Interviewer: How does a helical minibinder grip a site where aromatic rings sit among charged side chains and exposed loop backbone? The target is a SpoVG family protein from Eubacteriales.

Target sequence: MKENNALHYDVKIGSIKPEGALKAIASVNINGAFAVRGIRLIEGSKGLFVAMPSQKNQKGEYQDICFPITADARKALQNAVIEEYNQFLTQGQKQKEEQSVDQEQNSAPTMTM

Starting binder: SPFRDVAAAEYRYYLQDARAKFREAIAAGGEPRLMRRFARLFALLRRAKRMVKAGRSKRAIDRQIDRIVTLSDQL

Predicted structure:
């Protein structure tokens, strides 16, 4: 029976890209002890996926330089990034909706979009 | 081109996923029918890499990615 050494991911969305396939740049802290930056959330042909940091090799091709090596760790990291991204978008959307409602309630003659 | 950069990132994602699953399958005993399915998956991934390098169309590359994802989800 394998010992369970699951990684704990703490994700932060560093920036959101409103247009194009690159949706966000994120960082992760692993087990409170190890940080990975430059994680990209990308809209691919089959939905959102996480691209790990990469470098060009001697052939001019990009290779990942930091990445999960087990299927479970890969799935957990991707889910953590997507979840944080969706929460980030939801909070931003709620703030815009609340500001619009407040302007409508406070300003009878003029509305701002 | 932006779609080539996306396609390159996408097949690298599925390549790393396939490698992780393959290592686990080997550790679990390397059942021959399963190993043949991984061999097919790696062949599809190599073809995707060649298609991206060769400048194939977005539609052709997306169809190849679809084949990769379909087989990867079964494994």
């Amino acid at each position: 029976m394998k010992e369970n050494n699951a990684l704990h991911y703490d994700v932060k969305i560093g920036s959101i890209k409103p247009e194009g396939a690159l949706k966000a740049i994120a960082s992760v802290n692993i087990n409170g002890a190890f940080a990975v930056r430059g994680i990209r959330l990308i809209e691919g042909s089959k939905g959102l996926f996480v691209a790990m940091p990469s470098q060009k090799n001697q052939k001019g091709e990009y290779q990942d330089i930091c990445f999960p090596i087990t299927a479970d760790a890969r799935k957990a990291l991707q889910n953590a990034v997507i979840e944080e991204y969706n929460q980030f978008l939801t909070q931003g959307q709620k703030q815009k909706e609340e500001q619009s409602v407040d302007q409508e309630q406070n300003s009878a003659p003029t509305m701002t979009m | 081109s932006p779609f080539r950069d996306v396609a390159a990132a996408e097949y690298r994602y599925y390549l790393q996923d396939a490698r992780a699953k393959f290592r686990e399958a080997i550790a679990a005993g390397g059942e021959p029918r399963l190993m043949r399915r991984f061999a097919r998956l790696f062949a599809l991934l190599r073809r995707a890499k060649r298609m991206v390098k060769a400048g194939r169309s977005k539609r052709a590359i997306d169809r190849q990615i679809d084949r990769i994802v379909t087989l990867s989800d079964q494994l």

Designer: It has to cover greasy surface while accommodating the polar groups nearby. All structures and outcomes here are computed predictions, and none is an experimental measurement. Replacements are always in the binder, and each mutant is compared with the reference, the best design up to that point.

Interviewer: Binder Asp17, in helix 1, forms a salt bridge with target Arg74. What does D17Q do?

Designer: It is predicted to be tolerated, with no real gain, so the start remains the reference. Gln17 rests against target Ala71 and Arg74, while binder Tyr13 loses its backbone hydrogen bond to Arg74. The salt bridge appears dispensable.

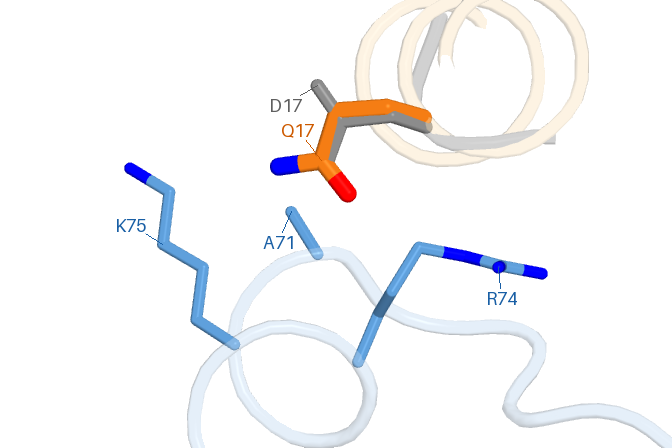
D17Q beside target Ala71, Arg74 and Lys75, with the old side chain gray, the new one orange and target residues blue. Each close-up shows one of several predicted models, with close polar atoms joined by dashes; the text follows the consensus of the predictions, so the two can differ.

Interviewer: V6R/Y13L/A20I alters helix 1. Val6 contacts target Ala21 and Ile42, Tyr13 meets target Phe49, Arg74 and Gln78, and Ala20 touches target Thr70. How does it fare?

Designer: Predicted affinity falls sharply. Arg6 and Ile20 reach additional target residues, but Leu13 keeps only target Phe49, losing the hydrogen bonds to Arg74 and Gln78. The missing tyrosine is a plausible cause, though this mutant does not isolate it.

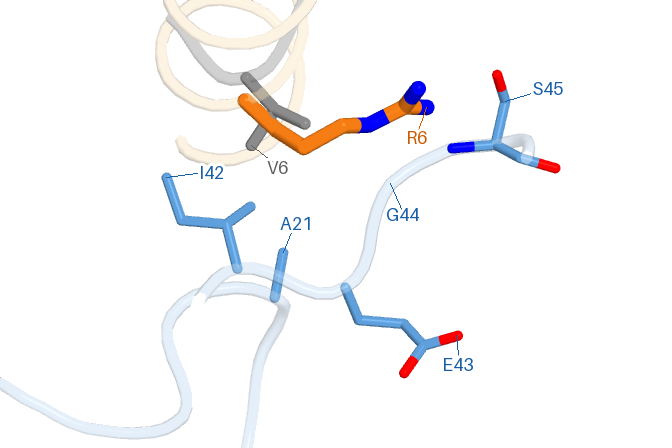
V6R near target Ala21, Ile42 and Gly44.

Interviewer: What about I65V, where the helix 3 isoleucine only grazes target Ser45?

Designer: The calculation is essentially indifferent. Val65 brushes target Ser45 and Lys46, and one carbon fewer probably matters little in so marginal a contact.

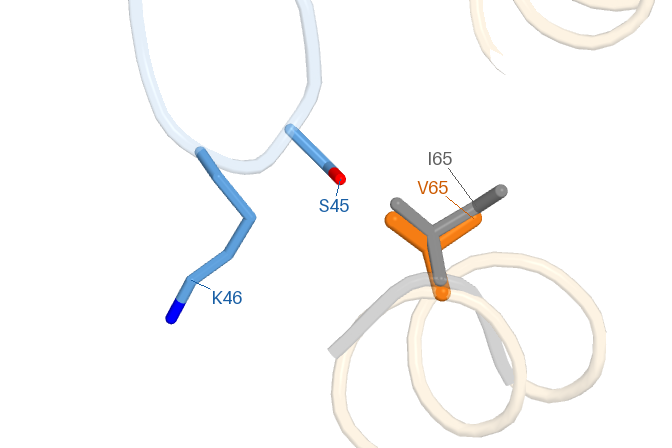
I65V beside target Ser45 and Lys46.

Interviewer: E10Y/Y13M/V69W replaces binder Tyr13 along with Glu10, which lies against target Gly44 and Phe49 and hydrogen bonds to Ser45, and Val69, which contacts target Lys46. What follows?

Designer: The combination is predicted to destabilize the complex. Tyr10 hydrogen bonds to the target backbone from Ser45 to Gly47, and Trp69 still meets target Lys46, but Met13 retains only target Phe49. The new loop contacts may be unable to offset the lost polar contacts of Tyr13.

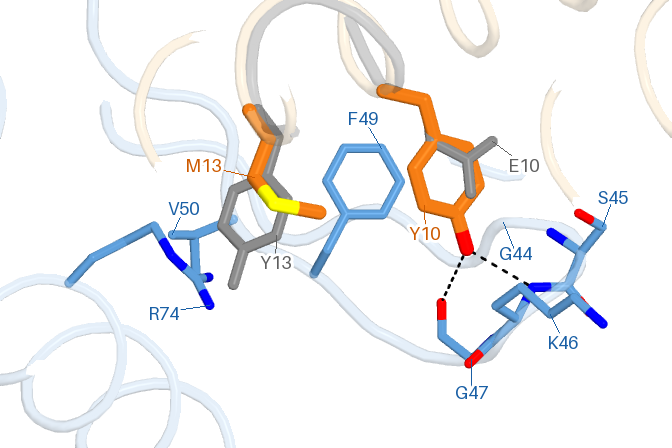
E10Y/Y13M with the target's Gly44 to Gly47 segment, Phe49 and Arg74.

Interviewer: And D17S, putting a small hydroxyl side chain in place of the partner of target Arg74?

Designer: Predicted affinity holds about level. Ser17 scarcely reaches that arginine, and binder Tyr13 loses its contacts with it too. Again, position 17 seems not to need a charge.

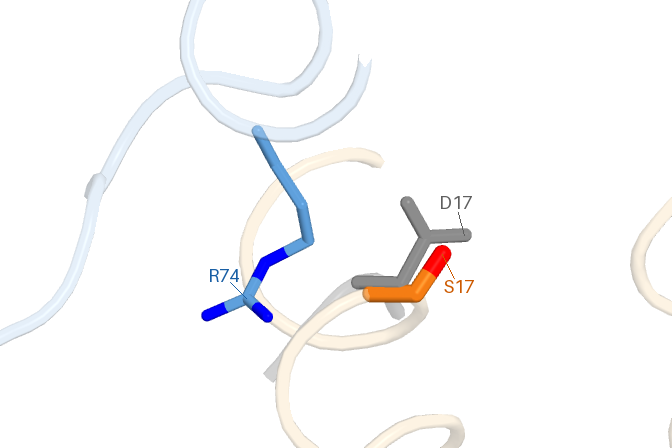
D17S next to target Arg74.

Interviewer: Binder Gln16, in helix 1, lies against target Phe67. What happens with Q16R?

Designer: It is predicted to be tolerated, leaving the reference unchanged. Arg16 keeps the ring contact and adds a salt bridge to target Asp64, while binder Tyr13 loses its backbone hydrogen bond. The new ion pair may only repay the cost of stripping water from its charges.

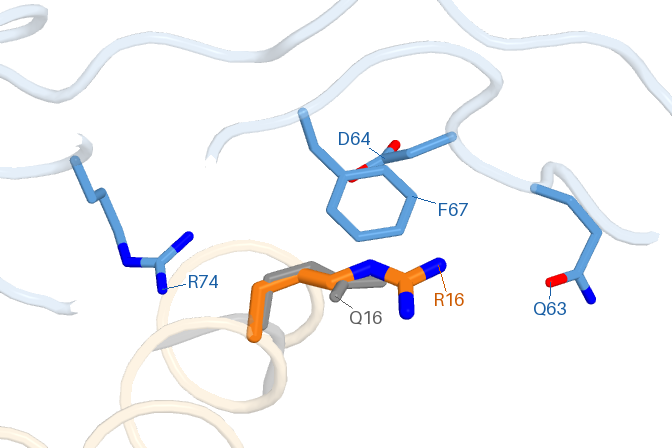
Q16R with target Asp64 and Phe67.

Interviewer: Binder Arg12 touches target Tyr62 and pairs with Asp64, though it sits near the target's similarly charged Arg40. What if it changes together with binder Tyr13 and Val69, in R12I/Y13D/V69E?

Designer: That is predicted to be severely damaging. The binder's placement is too uncertain to describe new contacts. A carboxylate facing target Phe49 could be costly, as could losing the Arg12 salt bridge, but both ideas are conjecture.

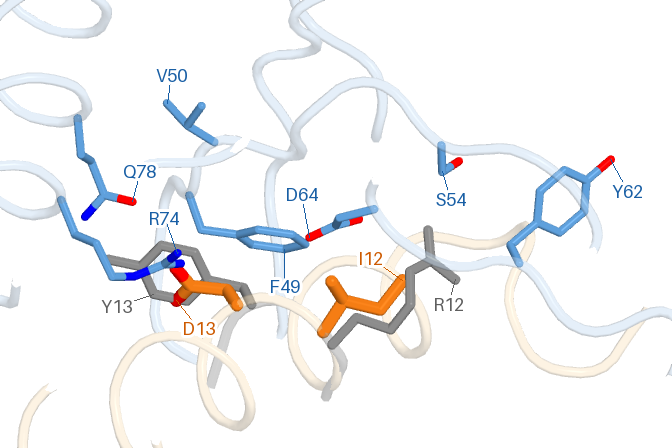
R12I/Y13D laid onto the reference pose, near target Phe49, Tyr62, Asp64 and Arg74.

Interviewer: Q16Y swaps the glutamine beside target Phe67 for an aromatic residue. What is the result?

Designer: Predicted affinity rises, and this mutant becomes the reference. Tyr16 lies against target Phe67 and Asp64 and hydrogen bonds to the Asp64 backbone. Binder Glu10 also gains a hydrogen bond to the backbone of target Lys46. Tyrosine probably suits this spot by combining a ring for packing with a hydroxyl that reaches the main chain.

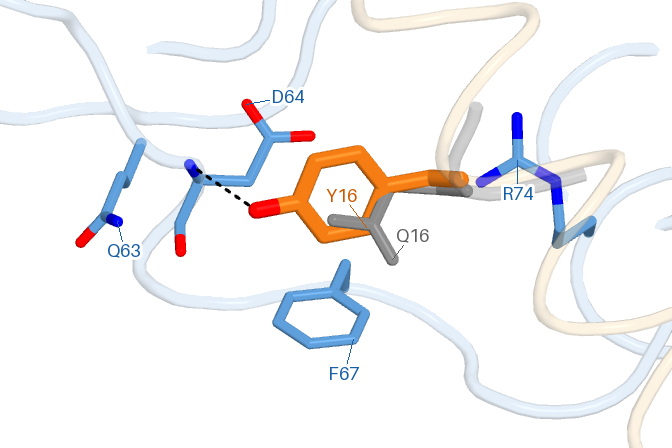
Q16Y with target Gln63, Asp64 and Phe67.

Interviewer: Binder Arg23 and Glu24 hydrogen bond to the backbone of target Ile69 and Ala71, respectively, and binder Asp66 pairs with target Lys46. How does R23I/E24K/D66F compare?

Designer: It is strongly disfavored by the calculation. Ile23 makes no lasting contact, Lys24 only skims target Asp72, and Phe66 leans on target Lys46 without a charge to offer. Binder Glu10, Tyr13 and Asp17 lose polar contacts as well. The cost likely reflects these combined losses.

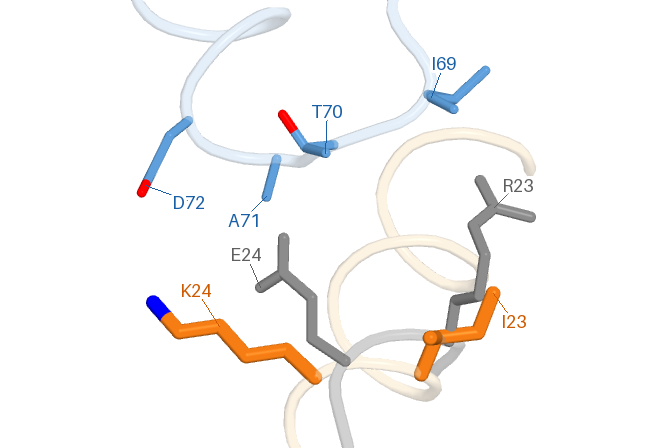
R23I/E24K along target Ile69, Thr70, Ala71 and Asp72.

Interviewer: Y16W enlarges the ring that meets target Phe67 and bonds to the Asp64 backbone. What does that do?

Designer: It is predicted to destabilize the complex greatly, so Tyr16 stays. Trp16 touches both target residues and still hydrogen bonds to Asp64, but no longer to its backbone. Binder Glu10 and Tyr13 also lose hydrogen bonds. These modest shifts hardly explain so large a drop, though they suggest that tyrosine's exact geometry matters.

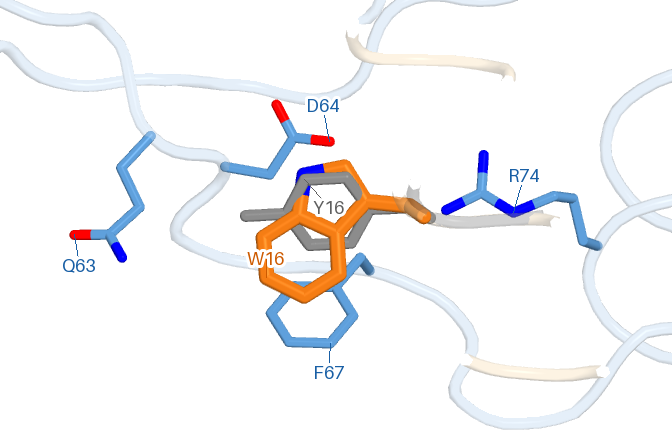
Y16W with target Gln63, Asp64 and Phe67.

Interviewer: D17G removes the side chain that pairs with target Arg74 altogether. How does it come out?

Designer: It is predicted to be advantageous and joins Tyr16 in the reference. Gly17 has only glancing contact with the arginine, and binder Glu10 loses its bond to target Lys46, so the contacts do not explain the gain. Extra room may help, since glutamine and serine also drop the charge without benefit, although those mutants lack Tyr16.

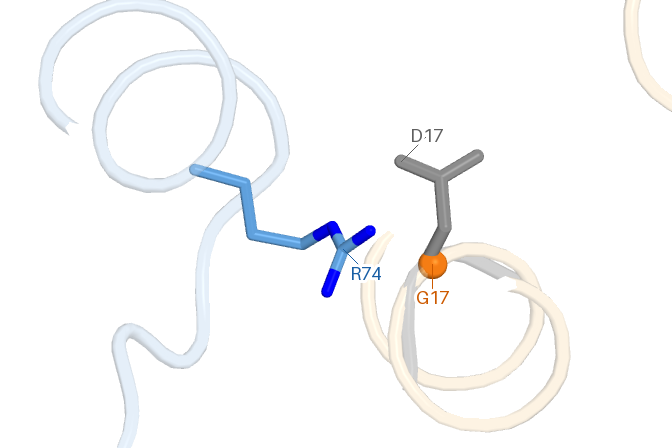
D17G next to target Arg74.

Interviewer: R12V/Y13N/K53N replaces the arginine at target Tyr62 and Asp64, the tyrosine at target Phe49, Arg74 and Gln78, and a helix 2 lysine now just brushing target Glu61. What is the effect?

Designer: Predicted affinity falls. Asn13 still meets target Phe49 and hydrogen bonds to Arg74, but misses Gln78. Val12 cannot form the salt bridge, and Asn53 has no persistent partner. The shorter side chains probably span the site less well.

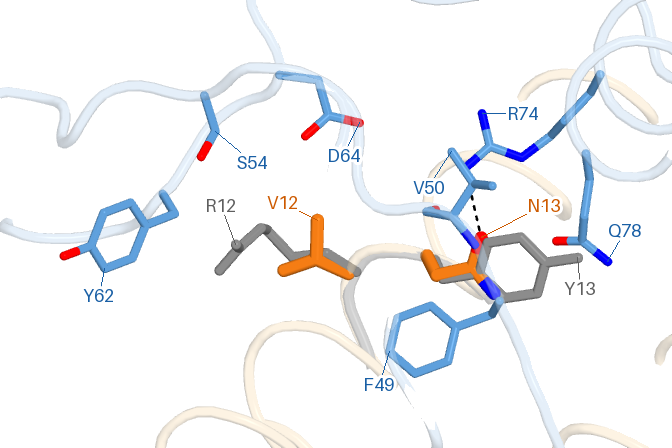
R12V/Y13N among target Phe49, Tyr62, Asp64, Arg74 and Gln78.

Interviewer: Binder Pro2, at the start of helix 1, has no regular contact with the target. What about P2E?

Designer: The calculation shows little change, and the reference stands. Glu2 hydrogen bonds to the backbone of target Ala21, but at the rim of the site water probably competes well for that bond.

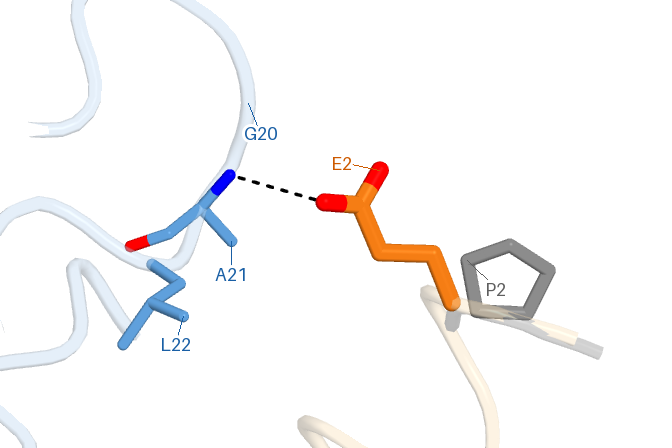
P2E beside target Gly20, Ala21 and Leu22.

Interviewer: P2E/A48L/V69S combines that replacement with changes at Ala48, which sits in helix 2 without a target partner, and Val69, which meets target Lys46. What happens?

Designer: This mutant is favored by the calculation and becomes the reference. Glu2 both bonds to and rests against target Ala21, Ser69 keeps the contact with target Lys46, and Leu48 stays off the interface. Since P2E alone is neutral, the other replacements or the combination presumably matter. Leu48 might firm up the binder's fold, but the contacts cannot settle that.

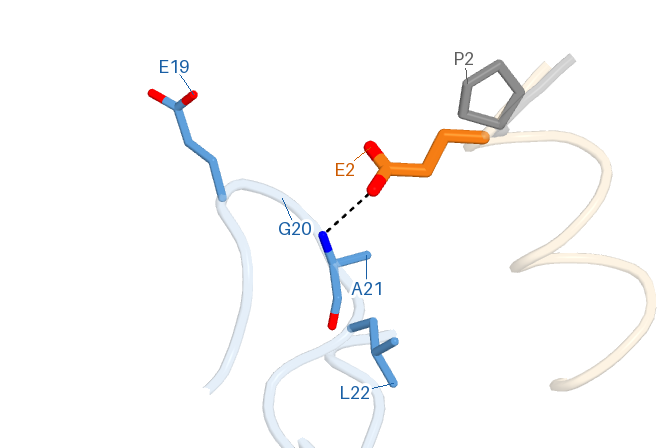
P2E within the combined mutant, near target Glu19, Gly20, Ala21 and Leu22.

Interviewer: Binder Tyr14 lightly touches target Lys46, binder Gly17 grazes target Arg74, and binder Glu24 bonds to the backbone of target Ala71. How does Y14E/G17Q/E24R do?

Designer: It is predicted to be damaging. Gln17 settles against target Ala71 and Arg74, but Glu14 finds no stable partner, and Arg24 gives up the backbone bond for a faint contact with target Asp72. A positive side chain cannot accept a hydrogen bond as glutamate does, which may contribute.

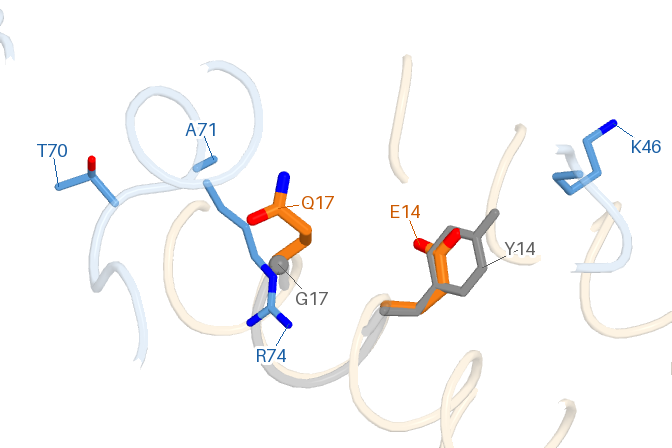
Y14E/G17Q with target Lys46, Ala71 and Arg74.

Interviewer: Binder Ile65 just reaches target Ser45 and Lys46. What does I65F bring?

Designer: Predicted affinity is about the same, so isoleucine stays. Phe65 sits more fully against both residues, and binder Glu10 and Asp62 gain hydrogen bonds to that loop. With valine also neutral, size seems to matter little here.

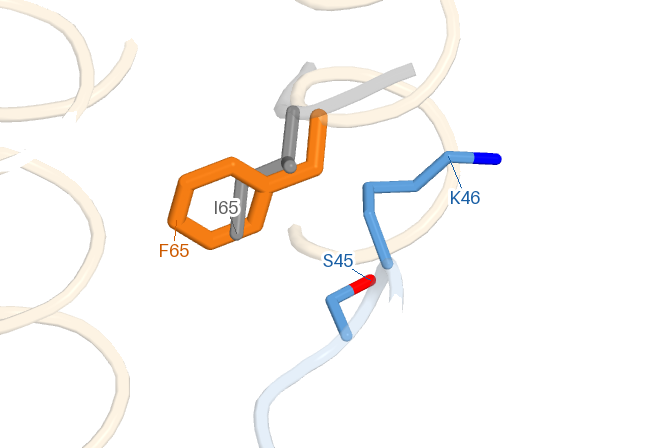
I65F beside target Ser45 and Lys46.

Interviewer: Which design comes out best overall?

Designer: The one carrying P2E/Q16Y/D17G/A48L/V69S. The calculation favors it by a wide margin over the start, and its interface is modelled with confidence.

Its sequence: SEFRDVAAAEYRYYLYGARAKFREAIAAGGEPRLMRRFARLFALLRRLKRMVKAGRSKRAIDRQIDRISTLSDQL

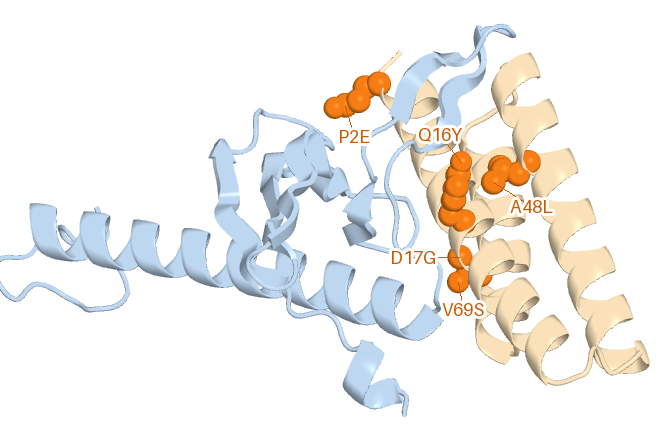
The whole complex, with the target pale blue, the binder pale orange and side chains that differ from the start as orange spheres.

Interviewer: So what does this target want from a binder?

Designer: The predictions favor an interface carried by helix 1, with tyrosines that both pack and hydrogen bond. The clearest case is binder Tyr16, against target Phe67 and the Asp64 backbone, where glutamine and arginine do less and tryptophan is far poorer. Binder Tyr13 spans target Phe49, Arg74 and Gln78. Every mutant lacking it is disfavored, though each carries other replacements.

Around that core, the favored design keeps small nonpolar binder residues at Val6, Ala9 and Ala20. Its Glu10, Arg23 and Glu24 bond to target backbone, while its Arg12 and Asp66 pair with target Asp64 and Lys46. Glycine is preferred at binder position 17, and position 65 accepts hydrophobic side chains of varied size.

The predictions argue against replacing either interface tyrosine and, less certainly, against a positive charge at binder position 24 or aliphatic residues at 12 and 23. An extra salt bridge or rim contact alone need not raise predicted affinity.